The surface that this nanobody covers on its target, a DUF7000 family protein from Thomasclavelia spiroformis, is built mainly of β-strands, bordered by loops and parts of helices. It presents several aromatic side chains among polar and charged ones. Every structure and outcome described here is a prediction, and none draws on a binding measurement.

Target sequence: MSCTGNISFGYLDYTYFSFFNTFLRDQKLRFGVVLNHRKMQIELWLMGQNANVQKKYLEILKNSKWNSDRNKMPRYSVLEVVLENQIDFNNKKRMIENIITQALSLSQEIQQYLKRVE

Starting nanobody: QVQLVESGGGLVQPGGSLRLSCAASGSDFDFSDMGWYRQAPGKQRELVAHIIPNGLTNYADSVKGRFTISRDNAKNTVYLQMNSLKPEDTAVYYCNESQGYPFTSSVPLLPPKTSWGQGTQVTVSS

Modelled complex:
């Protein structure tokens, strides 16, 4: 069976997939690993489910180490971290494994921060 | 059980417009990523447009500026407004719902849980 319907690489402004656990879902949050096609880099985003959640967590995170240097807040995320700024199409499997490892590690750090301030 | 029902397809002349609708039932719509895909005869199904709960959208290059995806969470419905239609847009259009990757360990589940509608035919012909 072909599962070709959820991801289309190479024809989109962004290629992304999201992930979550019980804590994140209860907070109406999710992470996304995002290929930013304009910058050709891979980013970790934390995203609120709606405008109210977005506004809440932008305020909570504004002075965090991930957001402390921002003058403008992103439209669709409450936090963005660059995971990889040099995409290697010749070694995609190893790059993807490293990105997933980094994303999970950062997600844990970010979740611990959220639990401390909430 | 998630069910997705598309409507709004039909026959239209080049340059015309159509609005597709997809009504969802049995899903956690407010958490769901929604998308429109299309499949022309003899071709693979391709992504047309995608929208996540917070309103972030993504479009295939071939439809940018002509198609707009939107969602109404109160009605559990996603829409595709298709303007400036071309014969190349002729296809069966499918609604898709997905939830992303749950994780409880370092091993993501693949593929993410998804649901598909039965499709609605769009034909652009003079």
């Amino acid at each position: 069976m072909s599962c070709t319907g959820n991801i289309s690489f190479g024809y989109l402004d962004y290629t992304y997939f999201s992930f979550f656990n019980t804590f994140l879902r209860d907070q109406k949050l999710r992470f996304g690993v995002v290929l930013n096609h304009r910058k050709m880099q891979i980013e970790l985003w934390l995203m609120g489910q709606n405008a109210n959640v977005q506004k809440k967590y932008l305020e909570i995170l504004k002075n965090s180490k991930w957001n402390s240097d921002r003058n403008k807040m992103p439209r669709y995320s409450v936090l963005e971290v660059v995971l990889e700024n040099q995409i290697d199409f010749n070694n995609k499997k190893r790059m993807i494994e490293n990105i997933i490892t980094q994303a999970l590690s950062l997600s844990q750090e970010i979740q611990q921060y959220l639990k401390r301030v909430e | 059980q998630v069910q997705l029902v598309e409507s709004g397809g039909g026959l239209v002349q080049p340059g015309g417009s159509l609005r597709l609708s997809c009504a969802a039932s049995g899903s956690d719509f407010d958490f769901s990523d929604m998308g429109w895909y299309r499949q022309a005869p003899g071709k693979q199904r391709e992504l047309v447009a995608h929208i996540i709960p917070n309103g972030l959208t993504n479009y295939a290059d071939s439809v940018k500026g002509r198609f707009t995806i939107s969602r109404d969470n109160a009605k559990n419905t996603v829409y595709l407004q298709m303007n400036s239609l071309k014969p190349e847009d002729t296809a069966v259009y499918y609604c898709n719902e997905s939830q992303g990757y749950p994780f409880t360990s370092s091993v993501p589940l693949l593929p993410p849980k998804t649901s598909w509608g039965q499709g609605t035919q769009v034909t652009v012909s003079s």

Residues are numbered sequentially along each chain, not by an antibody scheme. In the starting model, CDR1 forms salt bridges from Asp28 to target Arg25 and from Asp33 to target Arg30. CDR2 lies against target Tyr16, Met47 and Tyr76, while CDR3 pairs its backbone with that of target Ser18 and Phe20. Each variant carries one substitution and is compared with the template, meaning the best design so far.

Asp33Trp replaces the CDR1 aspartate that pairs with target Arg30. Predicted binding is much weaker, and the variant cannot be placed on the target with confidence. Tryptophan removes the negative charge and adds a bulky ring, and either change could be responsible. The starting design remains the template.

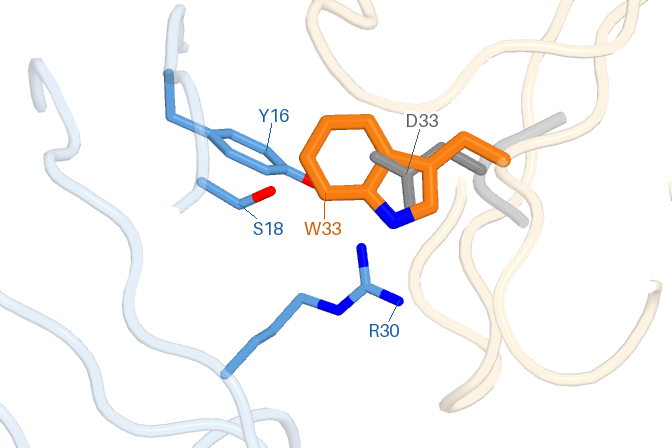
Asp33Trp is shown with target Tyr16, Ser18 and Arg30, with the old side chain in gray, the new one in orange and target residues in blue. Throughout, dashed lines are the polar contacts of just the one model drawn; some don't hold up in repeat predictions, and the text doesn't count them.

Leu56Ala shortens a CDR2 side chain that rests against target Tyr76. The variant ranks worse and is set aside. Alanine still reaches Tyr76, and binder Asp33 gains a hydrogen bond to target Tyr16, but a lone methyl group probably covers this aromatic patch less fully than leucine does.

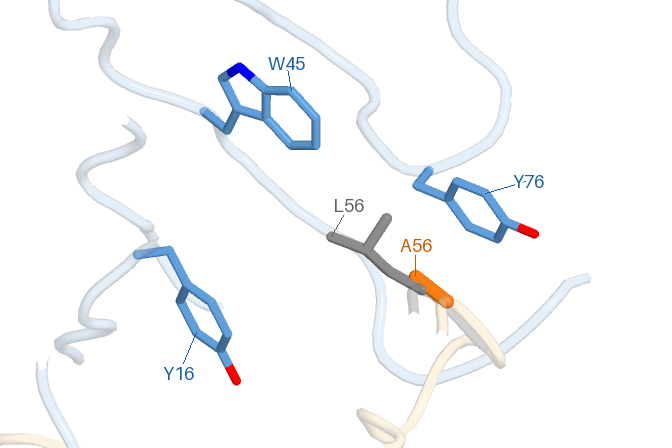
Leu56Ala is shown with target Tyr16, Trp45 and Tyr76.

Asn54Lys alters a CDR2 residue that shares a main-chain hydrogen bond with target Gln49 and also bonds to the backbone of target Tyr76. The substitution is expected to hurt and is not kept. No reliable binding geometry emerges, so it is only an inference that a long, charged side chain fits poorly here.

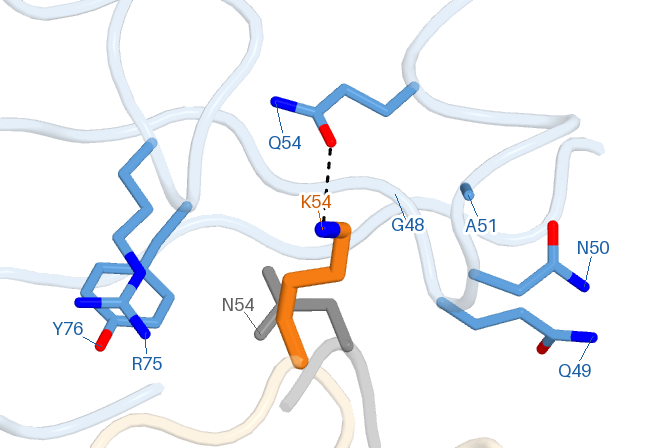
Asn54Lys is shown with nearby target residues, including Gln49, Asn50, Arg75 and Tyr76.

Asn54Thr puts a small, branched polar residue in place of the same asparagine, with its bonds to target Gln49 and Tyr76. Predicted binding is about the same, and the template keeps asparagine. Threonine trades those bonds for contacts with target Asn50 and Gln54. Elsewhere, binder Leu56 reaches target Trp45, while binder Asp30 and Phe103 lose their contacts with target Gln49 and Leu104, respectively. The gains and losses may simply cancel.

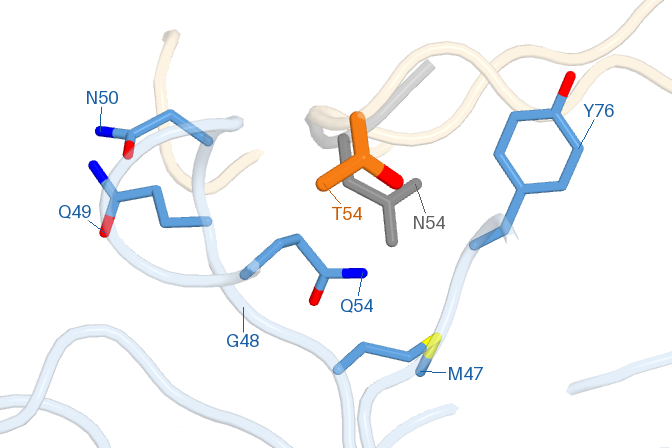
Asn54Thr is shown with nearby target residues, including Gln49, Asn50, Gln54 and Tyr76.

Thr57Phe introduces an aromatic ring at a CDR2 position that has no lasting contact with the target. This variant is expected to be a stronger binder and becomes the template. The ring settles against target Leu12, and the added hydrophobic burial appears to outweigh the loss of the main-chain bond between binder Asn54 and target Gln49.

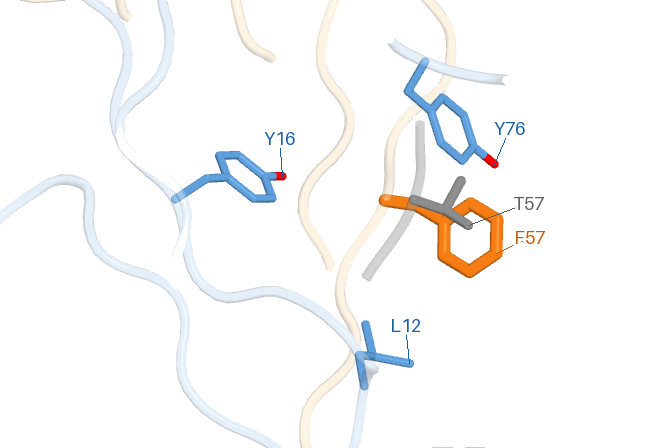
Thr57Phe is shown with target Leu12, Tyr16 and Tyr76.

Gly100Pro changes a CDR3 glycine that only grazes target Ser18 and Phe20. The substitution is predicted to boost binding and is carried forward alongside Phe57. Proline fits against target Ser18, Phe19, Phe20 and Arg30, although binder Gln99 gives up its hydrogen bond to target Arg25. The ring probably fills space that glycine leaves empty, and it may also steady the loop just before the segment that pairs with the target backbone.

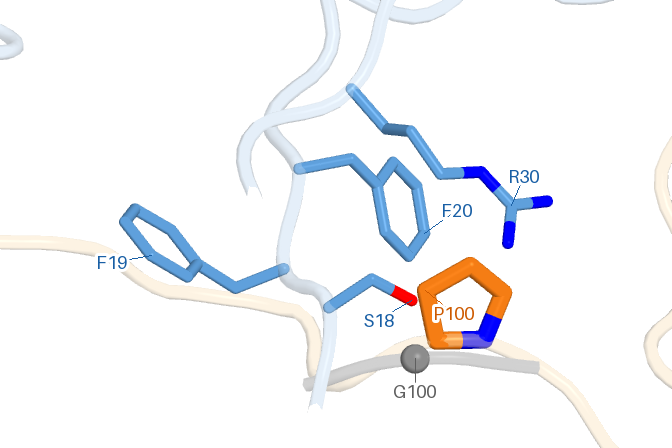
Gly100Pro is shown with target Ser18, Phe19, Phe20 and Arg30.

Gly55Pro makes the same exchange in CDR2, at a glycine in marginal contact with target Tyr76. The variant ranks far worse and is discarded. Proline is equally marginal against Tyr76, and binder Asn54 gains a hydrogen bond to target Gln54, so the contacts do not explain the result. The loop may need backbone angles that glycine can adopt and proline cannot.

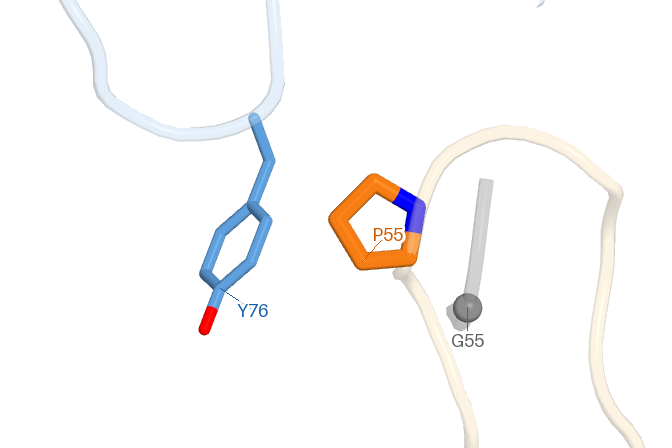
Gly55Pro is shown with target Tyr76.

Phe103Tyr adds a hydroxyl to a CDR3 residue that lies against target Phe19, Phe20 and Asn21 and shares a main-chain bond with Phe20. Predicted binding is essentially unchanged, and the template stands. Tyrosine keeps these contacts, touches target Leu104 and forms hydrogen bonds with target Asn21, Ser107 and Gln111. The new bonds may do no more than repay the cost of stripping water from the polar groups.

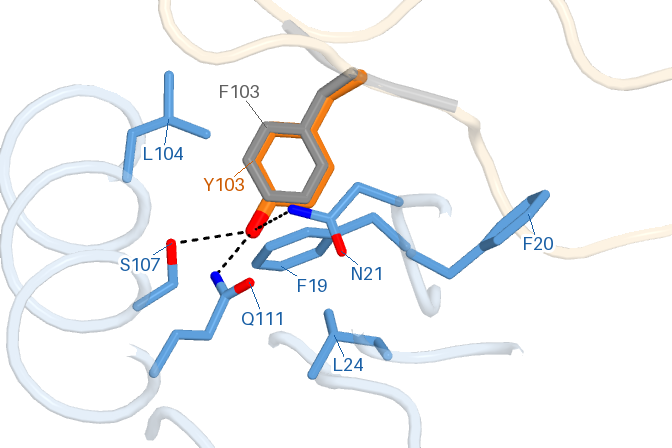
Phe103Tyr is shown with nearby target residues, including Phe19, Asn21, Leu104, Ser107 and Gln111.

Asn58Lys replaces a CDR2 asparagine that contacts target Tyr14 and Tyr16 and hydrogen-bonds to the Tyr14 backbone. The variant ranks level with the template and is not adopted. Lysine bonds to the backbone of Tyr16 instead and still leans on that residue, while binder Phe57 picks up target Gly10. One attachment to this strand seems to stand in for another.

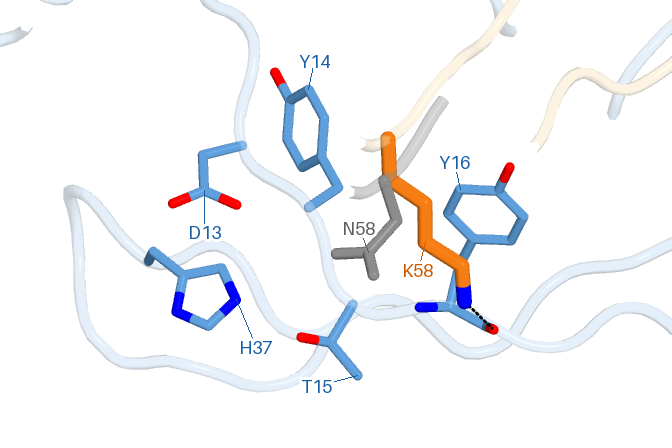
Asn58Lys is shown with target Asp13, Tyr14, Thr15, Tyr16 and His37.

Leu56Ile moves the branch point of a side chain that, in the current template, nestles among target Tyr14, Tyr16, Trp45 and Tyr76, with a hydrogen bond from its backbone to Tyr16. The substitution is predicted to diminish binding sharply, so leucine stays. Isoleucine retains only Trp45 and Tyr76, and the nanobody shifts on the target. Binder Ile52 leaves target Met47, binder Phe103 leaves target Asn21, and the salt bridge from framework Lys64 to target Asp13 breaks. Since the two side chains are the same size, shape is the likely cause.

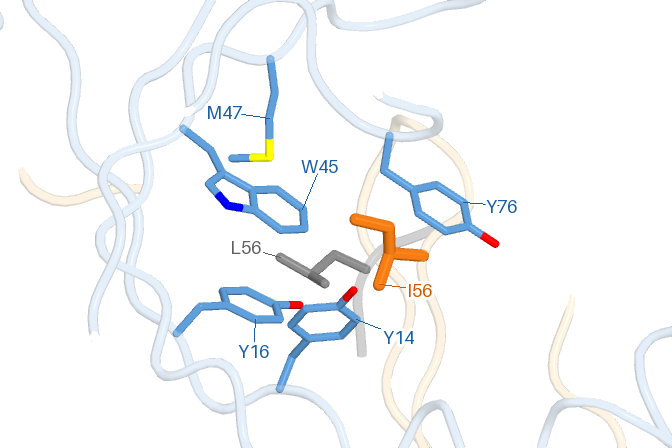
Leu56Ile is shown with target Tyr14, Tyr16, Trp45, Met47 and Tyr76.

Asn58Gly removes the side chain that touches target Tyr14 and Tyr16 and bonds to the Tyr14 backbone. The variant is expected to be a much weaker binder and is dropped. Glycine holds no stable contact, the binding orientation changes, and binder Leu56 parts from target Trp45. Taken with the lysine result, this suggests that position 58 needs a side chain able to grip the target strand, although added flexibility may also contribute.

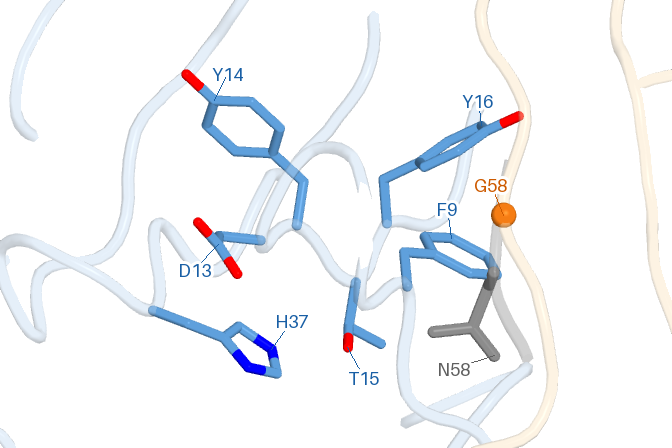
Asn58Gly is shown with nearby target residues, including Asp13, Tyr14, Thr15 and Tyr16.

Pro100Ala takes away the CDR3 ring that sits against target Ser18, Phe19, Phe20 and Arg30. Predicted binding is weaker, and proline is retained. Alanine keeps the first three contacts but not the one with Arg30. That loss, a looser backbone or both could account for the difference.

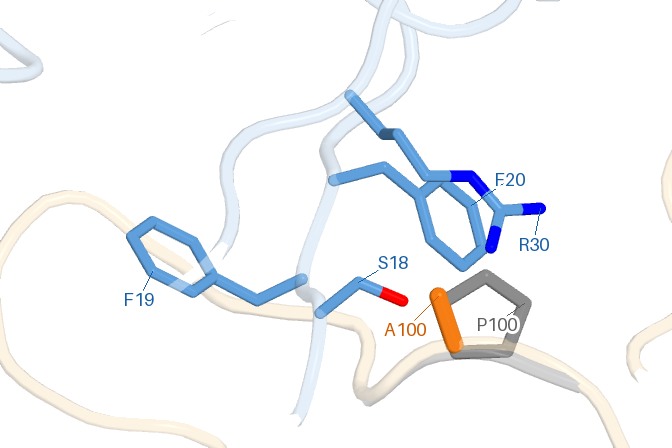
Pro100Ala is shown with target Ser18, Phe19, Phe20 and Arg30.

Ile52Phe enlarges a CDR2 side chain in contact with target Tyr16 and Met47. The change is expected to hurt considerably and is rejected. Phenylalanine touches the same two residues, but binder Leu56 loses target Tyr14 and Trp45, and binder Asn58 loses its bond to the Tyr14 backbone. The larger ring probably pushes the neighboring part of CDR2 out of place.

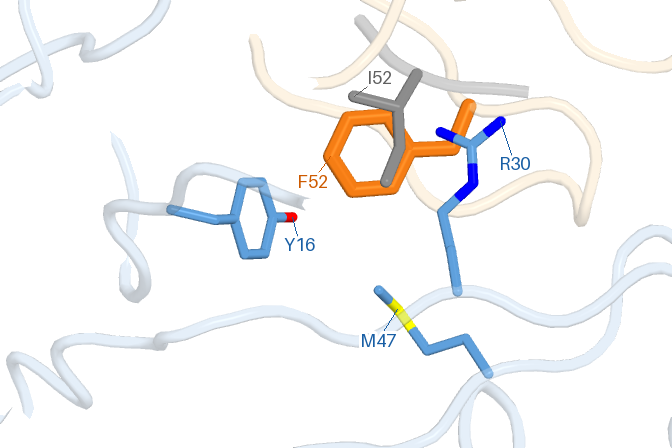
Ile52Phe is shown with target Tyr16, Arg30 and Met47.

Pro100Val swaps the proline lying on target Ser18, Phe19, Phe20 and Arg30 for a branched residue of similar size. The variant ranks far worse, leaving the template as it is. Its placement is too uncertain for contacts to be assigned. Because glycine, alanine and valine all rank below proline, the ring's shape or its restraint of the backbone seems to matter more than hydrophobic bulk.

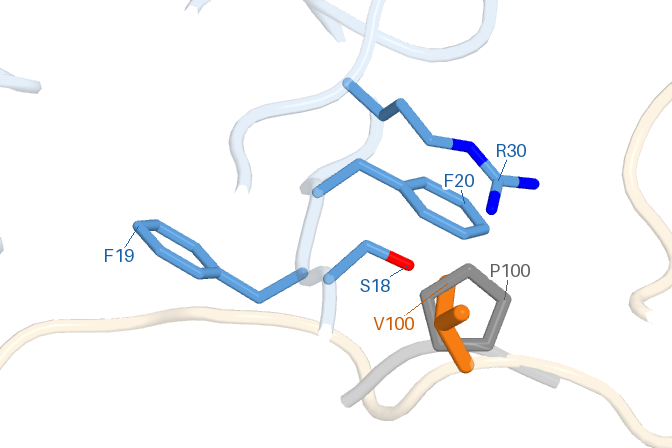
Pro100Val is shown with target Ser18, Phe19, Phe20 and Arg30.

Tyr59Pro replaces a CDR2 tyrosine that just brushes target Asp13. The substitution is expected neither to help nor to hurt, and it is not carried forward. Proline makes contact with target Leu12, while binder Lys64 loses its salt bridge to target Asp13, in what may be an even trade.

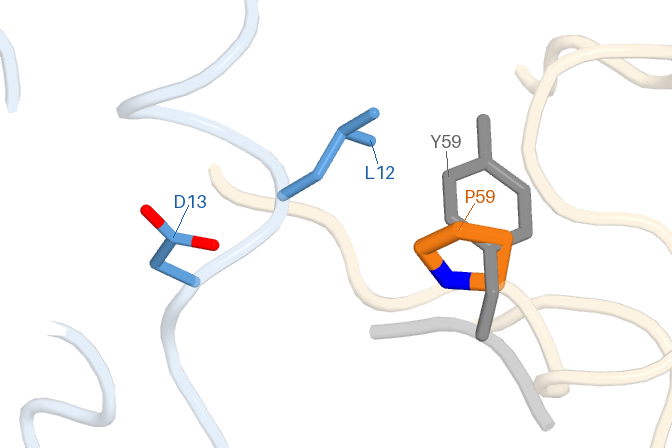
Tyr59Pro is shown with target Leu12 and Asp13.

Phe103Val puts a smaller aliphatic side chain where the CDR3 phenylalanine meets target Phe19, Phe20 and Asn21. Predicted binding is stronger, and the variant becomes the template. Valine preserves the main-chain bond to Phe20 and rests on target Phe19 and Leu104. Farther along the loop, binder Pro108 now reaches target Leu104, and binder Leu109 reaches target Phe17 and Ile100. Removing the ring plausibly lets this stretch of CDR3 settle onto the hydrophobic surface in a way that neither phenylalanine nor tyrosine allows.

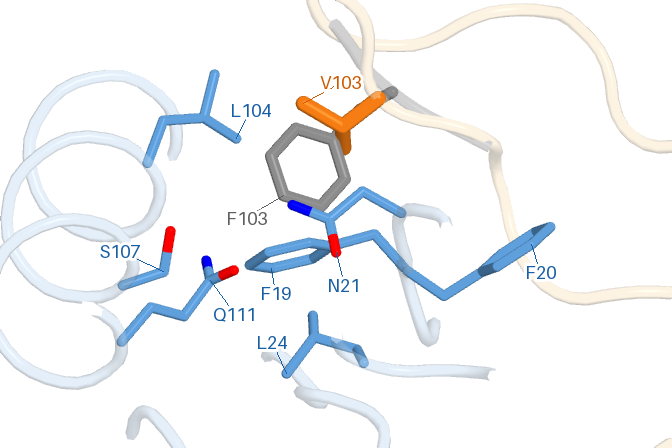
Phe103Val is shown with nearby target residues, including Phe19, Phe20, Asn21 and Leu104.

The best design overall combines Thr57Phe, Gly100Pro and Phe103Val. It ranks far better than the starting nanobody, and its interface is predicted with confidence.

Final nanobody: QVQLVESGGGLVQPGGSLRLSCAASGSDFDFSDMGWYRQAPGKQRELVAHIIPNGLFNYADSVKGRFTISRDNAKNTVYLQMNSLKPEDTAVYYCNESQPYPVTSSVPLLPPKTSWGQGTQVTVSS

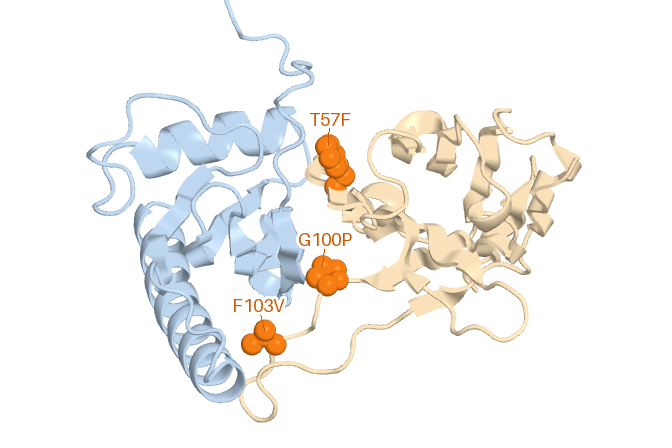
The final complex is shown with the target in pale blue, the binder in pale orange and the side chains that differ from the start as orange spheres.

The predictions favor a binder that engages this target with all three loops. In CDR1, acidic residues at 28 and 33 face target Arg25 and Arg30, and Phe31 lies on target Phe20 and Arg25, although only position 33 is tested. In CDR2, the preference is for isoleucine at 52 and leucine at 56, fitted to the patch around target Tyr16, Trp45, Met47 and Tyr76, with glycine at 55. A small polar residue suits position 54, and position 58 calls for a side chain, such as asparagine or lysine, that can hydrogen-bond to the target backbone. Phenylalanine is favored over threonine at 57, though its contact with target Leu12 is not evident in the final model.

In CDR3, the models favor proline at 100, backbone pairing of residues 101 and 103 with the target, and a compact valine at 103, accompanied by hydrophobic contacts from Pro108 and Leu109. They argue against tryptophan at 33, phenylalanine at 52, lysine at 54, proline at 55, alanine or isoleucine at 56, glycine at 58 and each alternative tried for Pro100. Extra hydrogen bonds alone bring no predicted gain in these variants, whereas each improvement comes with new nonpolar contact.